# Design review: a nanobody against a DUF6916 family protein

The starting design was a 113-residue nanobody, posed with its CDR2, CDR3 and part of its framework against a largely β-stranded surface of a DUF6916 family protein from Nocardioides aromaticivorans. All structures and binding changes described here were computational predictions rather than experimental observations.

Target sequence: MQWLTHDDFAGRIGETFTVATADGGRVALVLVEATLGPDLGGPGPDGATRHQFALVLDGPDGLGQAVRRVEHGDLGTIDLFLVPIGHGRYEAAFG

Starting design: EVQLVESGGGVVQPGGSLRLSCVASRISISDDAVAWYRQTPGNQRDWLATIITESLIVYADSVKGRFTVSRDNAKNTVYLQMNSLRPEDTALYYCRDNDYGYWGQGTLVTVSS

Backbone model:
Amino acid sequence: MQWLTHDDFAGRIGETFTVATADGGRVALVLVEATLGPDLGGPGPDGATRHQFALVLDGPDGLGQAVRRVEHGDLGTIDLFLVPIGHGRYEAAFG
Amino acid sequence: EVQLVESGGGVVQPGGSLRLSCVASRISISDDAVAWYRQTPGNQRDWLATIITESLIVYADSVKGRFTVSRDNAKNTVYLQMNSLRPEDTALYYCRDNDYGYWGQGTLVTVSS
């Protein structure tokens, strides 16, 4: 997956994404929302464009804000900037 | 070949309860995240719940408080306990092993008076 869009996630509500933690462990988060943003994001590789969008993932509390390596069986390895928003939920925004 | 098989569907009156089972063969699902979905004709599958561990289960808001997921690792089985059933719960119910991406074939639940 070179350039991800909302459509890569919209059909995957309820699927799990595995995040490596700093202590060498792994935690699973569940994709619970994938929401189109109001505006077109900035240009991607080779001038590709996409609408802004955001994901909400749910799982164990306590992950700090960071760019994290995330694995998914179909999407492979992706880096997500995960921002904790409370109660075991994390947002990843795509511009 | 790997199979997930749902069972326990049937016809039930509104307010009733059913317990669905998802049994795996050829893989162990005891350490896997397993999800339940449902689907009505002409619509996308709706996510209901995902069990990650026995103490970490995520529910869709639409079923929280009425549906409960559990598992029995000795039987390689995940359950969906459905209580206070409503006609709008009528659907084909699927389990999915999220670690491998396998789907079951579905079990039909009909809630009607």

Numbering runs sequentially along each chain, not by an antibody scheme, and residues belong to the binder unless marked as the target's.

Tyr37 hydrogen-bonded to the backbone of target Ile13, and Thr50 and Asn98 to that of target Gly14. Arg96 formed a salt bridge with target Glu15, while Ala33 touched target Thr16. Framework Trp47 covered target Ile13, Gly14, Val30 and Val32, and CDR2's Ile52, Leu56 and Val58 extended this nonpolar face toward target Pro60. Each round mutated the incumbent, the best design so far, and was compared with it.

## Round 1

Thr50→Ala, Ile52→Asn and Leu56→Ile together ranked far lower than the starting design, with no reliable pose. Alanine lacked Thr50's hydrogen-bonding hydroxyl, and asparagine put a polar amide where Ile52 had met target Ala28 and Val30. Either change could have hurt.

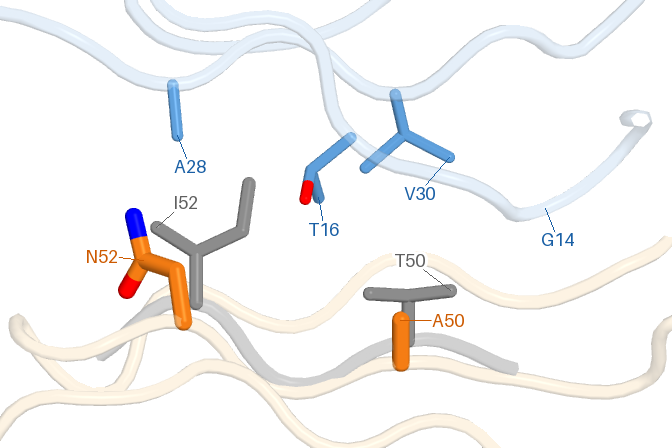
Ile52→Asn and Thr50→Ala laid onto the earlier pose near target Gly14 and Val30, with old side chains gray, new ones orange and target residues blue. These views use one predicted model apiece and draw its polar contacts as dashes; the text follows the consensus of the predictions, so the two can differ.

## Round 2

With Leu56→Lys, Val58→Tyr and Arg96→Lys, the design was much less likely to bind, by the model. Its placement became uncertain. Possible causes included a charge replacing leucine against target Gly59 and Pro60, and a large ring replacing valine against target Val30 and Asp58.

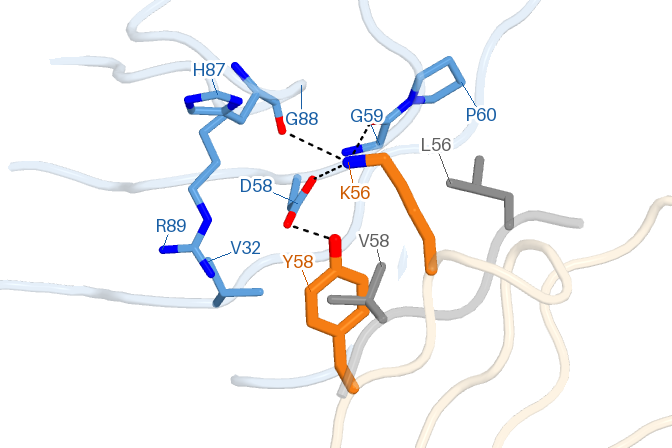
Leu56→Lys and Val58→Tyr near target Asp58, Gly59 and Pro60.

## Round 3

Thr50→Ile, Leu56→His and Arg96→Tyr underperformed badly in silico and yielded no dependable pose. Isoleucine could not hydrogen-bond to target Gly14, nor could tyrosine supply a positive charge for target Glu15, so two polar anchors were probably lost at once.

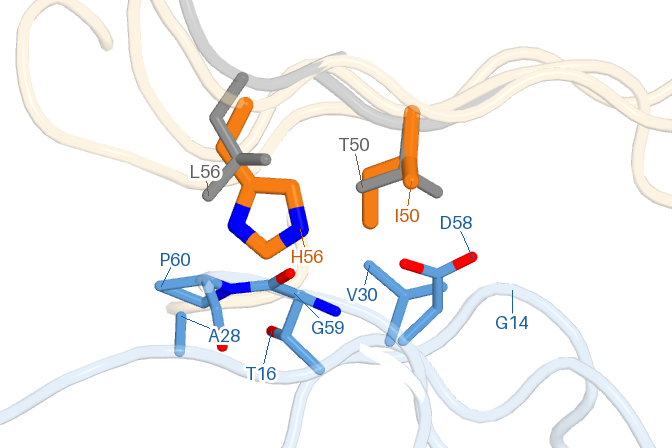
Thr50→Ile and Leu56→His laid onto the earlier pose near target Gly14, Val30 and Pro60.

## Round 4

The combination Leu56→Ile, Val58→Thr and Arg96→Lys ranked lower. Ile56 still touched target Pro60 but no longer Gly59. Thr58 gained a hydrogen bond to target Asp58 while losing contact with target Val30, and Lys96 kept the salt bridge to target Glu15 without arginine's packing. The new hydrogen bond apparently did not repay the thinner packing.

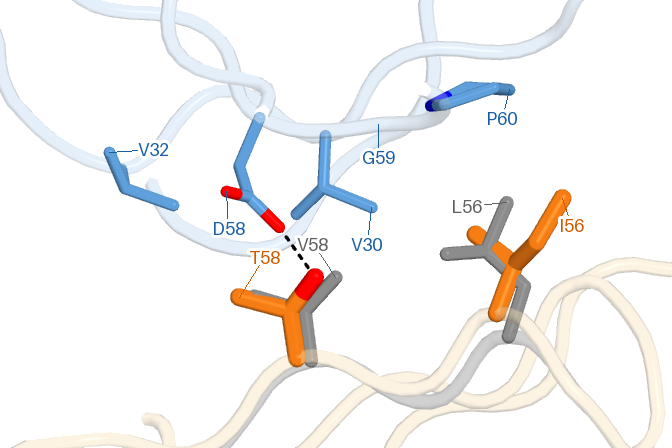
Val58→Thr and Leu56→Ile beside target Val30, Asp58 and Pro60.

## Round 5

Ile52→Phe with Leu56→Tyr left the design far less likely to bind, by the model, and without a settled pose. The original aliphatic side chains had rested on target Ala28, Val30, Gly59 and Pro60. Two rigid rings together may have fitted that surface poorly.

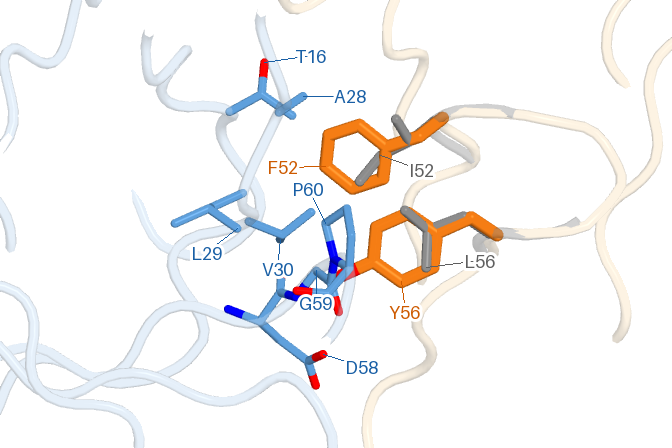
Ile52→Phe and Leu56→Tyr laid onto the earlier pose near target Ala28, Val30 and Pro60.

## Round 6

In CDR3, Arg96→Asp and Asn98→Gln ranked far below the incumbent. No convincing complex emerged. Aspartate would be expected to repel target Glu15, and the longer glutamine may have misplaced the amide that had bonded to target Gly14.

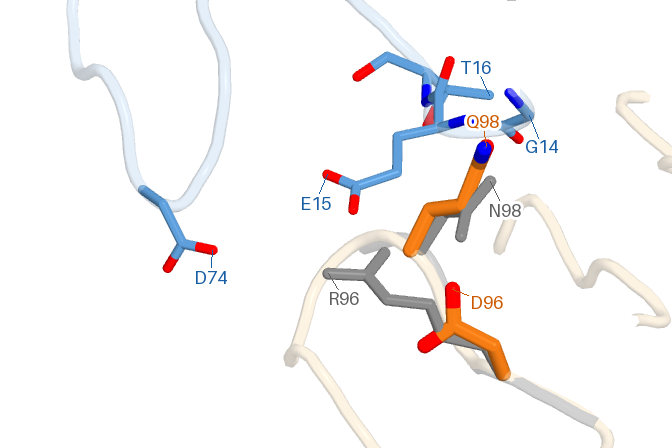
Asn98→Gln and Arg96→Asp laid onto the earlier pose near target Gly14, Glu15 and Thr16.

## Round 7

Ala35→Gly and Arg96→Asn underperformed heavily in silico, leaving the pose unresolved. Ala35 had only grazed target Gly14, so the likelier cause was short, neutral asparagine, which could not form the salt bridge with target Glu15.

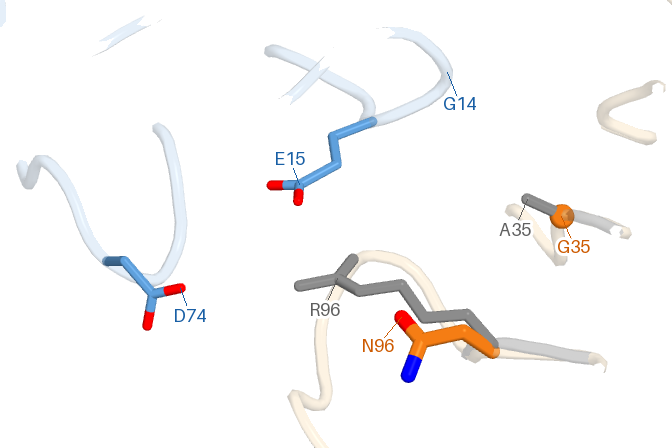
Arg96→Asn and Ala35→Gly laid onto the earlier pose near target Gly14 and Glu15.

## Round 8

Ser30→Gly and Val58→Ile outperformed the incumbent in silico and were carried forward. Position 30, in CDR1, made no lasting target contact before or after. Ile58 met target Val30 and Asp58 as valine had. Its extra carbon may have filled the space better, though the two mutations were not separated.

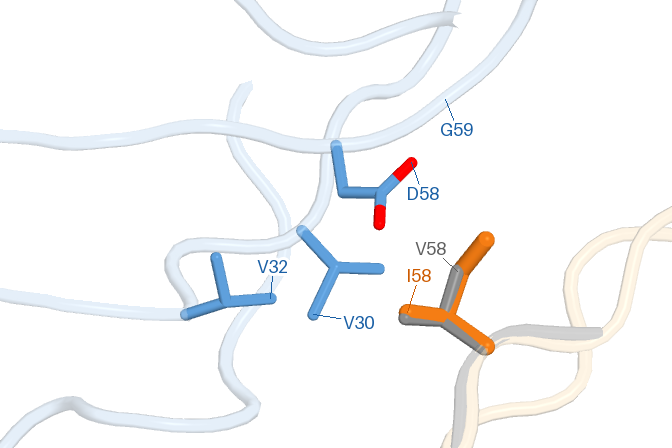
Val58→Ile beside target Val30, Val32 and Asp58.

## Round 9

The variant with Ala35→Lys, Thr50→Leu and Ile52→Phe ranked far lower and could not be placed reliably. All three enlarged side chains that had faced target Gly14, Ala28 or Val30, and leucine also lacked Thr50's hydroxyl. Crowding and a missing hydrogen bond were both plausible.

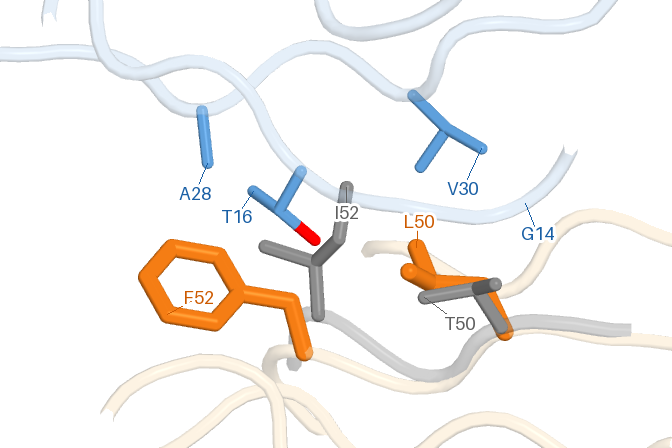
Ile52→Phe and Thr50→Leu laid onto the earlier pose near target Gly14, Ala28 and Val30.

## Round 10

By the model, Leu56→Val and Ile58→Asn made binding much less likely. The pose was indeterminate. Valine had less reach toward target Gly59 and Pro60, and asparagine set a polar group where isoleucine had covered target Val30, probably eroding CDR2's nonpolar face.

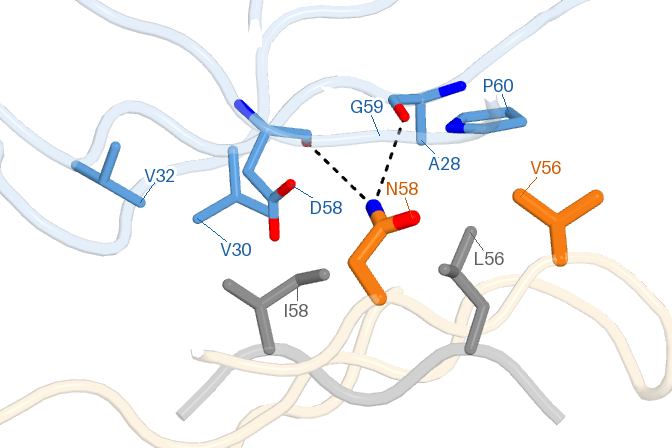
Ile58→Asn and Leu56→Val near target Val30, Asp58 and Pro60.

## Round 11

Asp31→Asn, Ile57→Val and Asp99→Thr ranked higher, and this variant became the incumbent. None of these positions, one in each CDR, touched the target consistently, so contacts did not explain the gain. Removing two negative charges may have suited an acidic target.

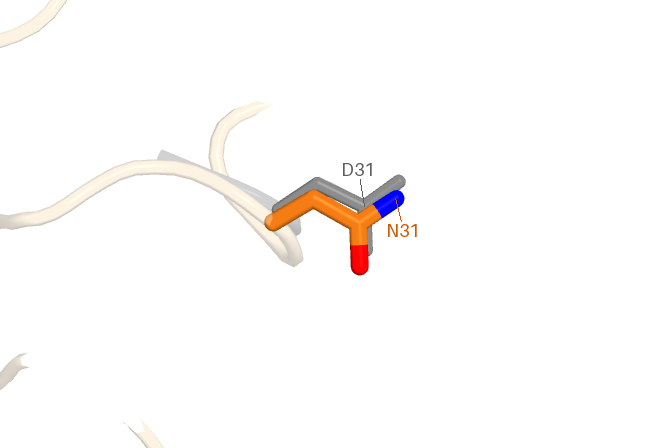
Asp31→Asn, with no target residue close enough to be drawn.

## Round 12

Paired, Thr50→Gly and Arg96→Lys fell far down the ranking, with no trustworthy pose. Lysine had held the salt bridge in round 4, which cast more suspicion on glycine. It removed the side chain that had bonded to target Gly14 and leaned on target Val30.

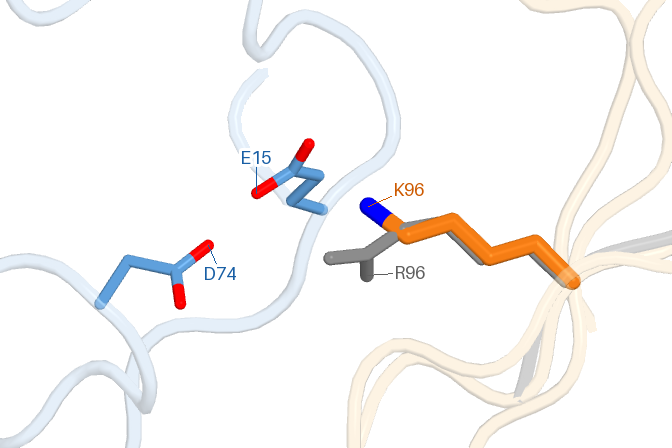
Arg96→Lys laid onto the earlier pose near target Glu15 and Asp74.

## Round 13

Ala33→Pro and Glu54→Asp made the design more likely to bind, by the model, and both were kept. Pro33 lay against target Thr16 as alanine had, while position 54 stayed clear of the interface. Proline may have stiffened CDR1, but the contacts showed no clear cause.

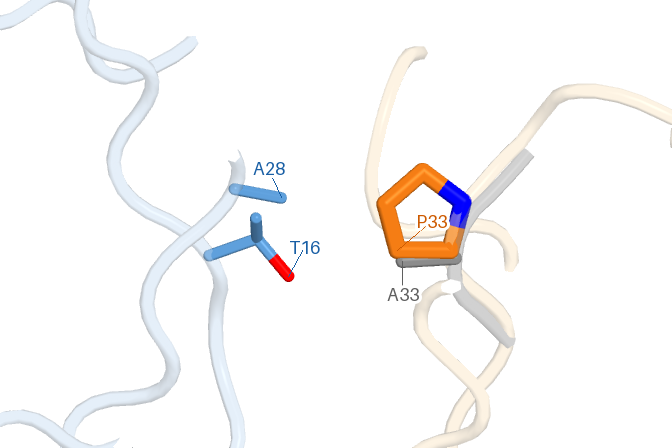
Ala33→Pro beside target Thr16 and Ala28.

## Round 14

Thr50→Val, Leu56→Phe and Asn98→Thr underperformed severely in silico, and the complex was poorly defined. Valine kept threonine's shape without its hydroxyl. In the incumbent, Asn98 hydrogen-bonded to both target Gly14 and Thr16, a span the shorter Thr98 may have been unable to bridge.

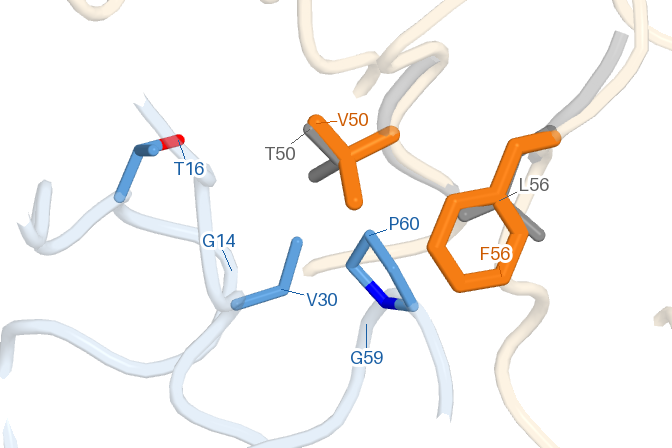
Leu56→Phe and Thr50→Val laid onto the earlier pose near target Gly14, Val30 and Pro60.

## Round 15

Leu56→Phe and the reversion Ile58→Val ranked below the incumbent. Both positions kept their partners, target Gly59 and Pro60 for Phe56 and target Val30 and Asp58 for Val58. However, Arg96 now sat close to target Arg12. That like-charge pairing or a looser fit at position 58 may have contributed. The retained pose suggested that Phe56 alone had not caused round 14's result.

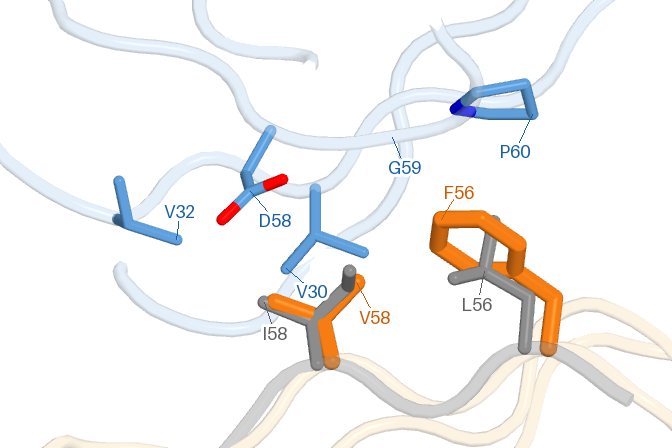
Ile58→Val and Leu56→Phe beside target Val30, Asp58, Gly59 and Pro60.

## Round 16

With Ala35→Ser and Arg96→His, the design ranked far lower. Ser35 still only brushed target Gly14, but His96, shorter than arginine and mostly neutral, made no lasting target contact. The hydrogen bonds from Tyr37, Thr50 and Asn98 to the backbone of target Ile13 and Gly14 also disappeared, suggesting that the salt bridge had helped hold this whole edge in place.

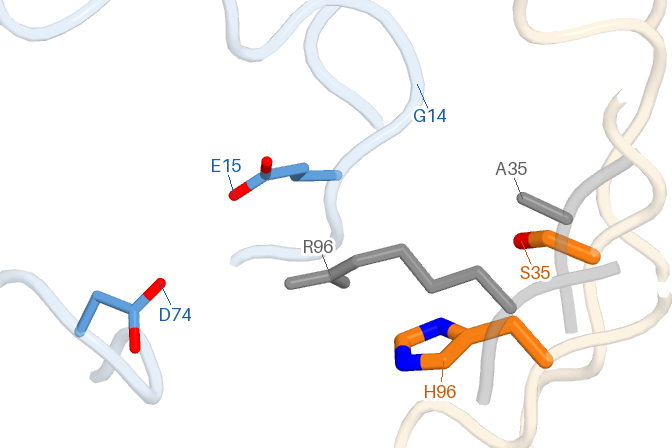
Arg96→His and Ala35→Ser near target Gly14 and Glu15.

## Round 17

Ile52→Met and Asn98→His were much less likely to bind, by the model, and gave no firm pose. Flexible methionine may have sat less snugly on target Ala28 and Val30, and histidine's ring may not have reproduced asparagine's bonds to target Gly14 and Thr16.

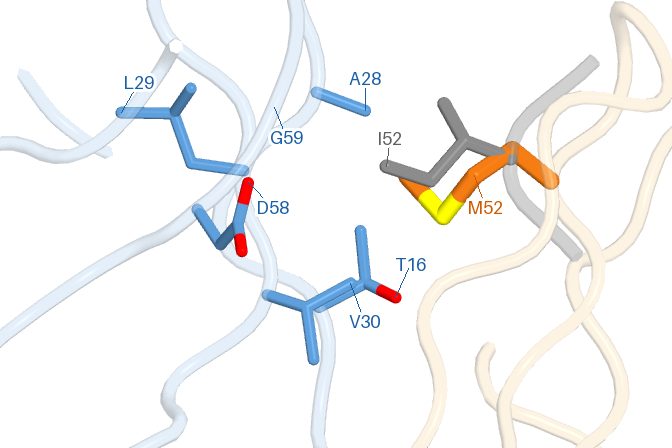
Ile52→Met near target Ala28 and Val30.

## The final design

The best design came from round 13 and ranked far higher than the start, with a confidently predicted interface. It carried Ser30→Gly, Asp31→Asn, Ala33→Pro, Glu54→Asp, Ile57→Val, Val58→Ile and Asp99→Thr. Of these, only Pro33 and Ile58 contacted the target. Framework Lys64 lay near target Arg89, a like-charge pairing that no round tested.

Final sequence: EVQLVESGGGVVQPGGSLRLSCVASRISIGNDPVAWYRQTPGNQRDWLATIITDSLVIYADSVKGRFTVSRDNAKNTVYLQMNSLRPEDTALYYCRDNTYGYWGQGTLVTVSS

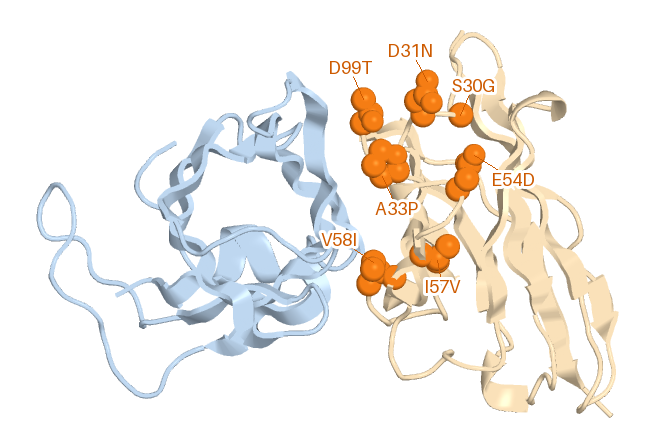
The final complex, with the target pale blue, the binder pale orange and side chains that differ from the start as orange spheres.

## What this target wants

The predictions favor precise polar contacts along target Ile13 to Thr16: hydroxyls at Tyr37 and Thr50, a compact amide at Asn98, and a long, positive Arg96 facing target Glu15. Every variant that altered position 50, 96 or 98 ranked lower, although each carried other mutations too.

Alongside these, they favor nonpolar cover over target Ala28, Val30, Val32, Gly59 and Pro60, supplied by Trp47 and the branched aliphatic side chains of Ile52, Leu56 and Ile58, with a small Pro33 against target Thr16. They argue against polar, charged or aromatic replacements at 52, 56 and 58, and against losing the positive charge at 96. The predicted gains came with the polar anchors intact, small changes to packing residues, and mutations at positions away from the target.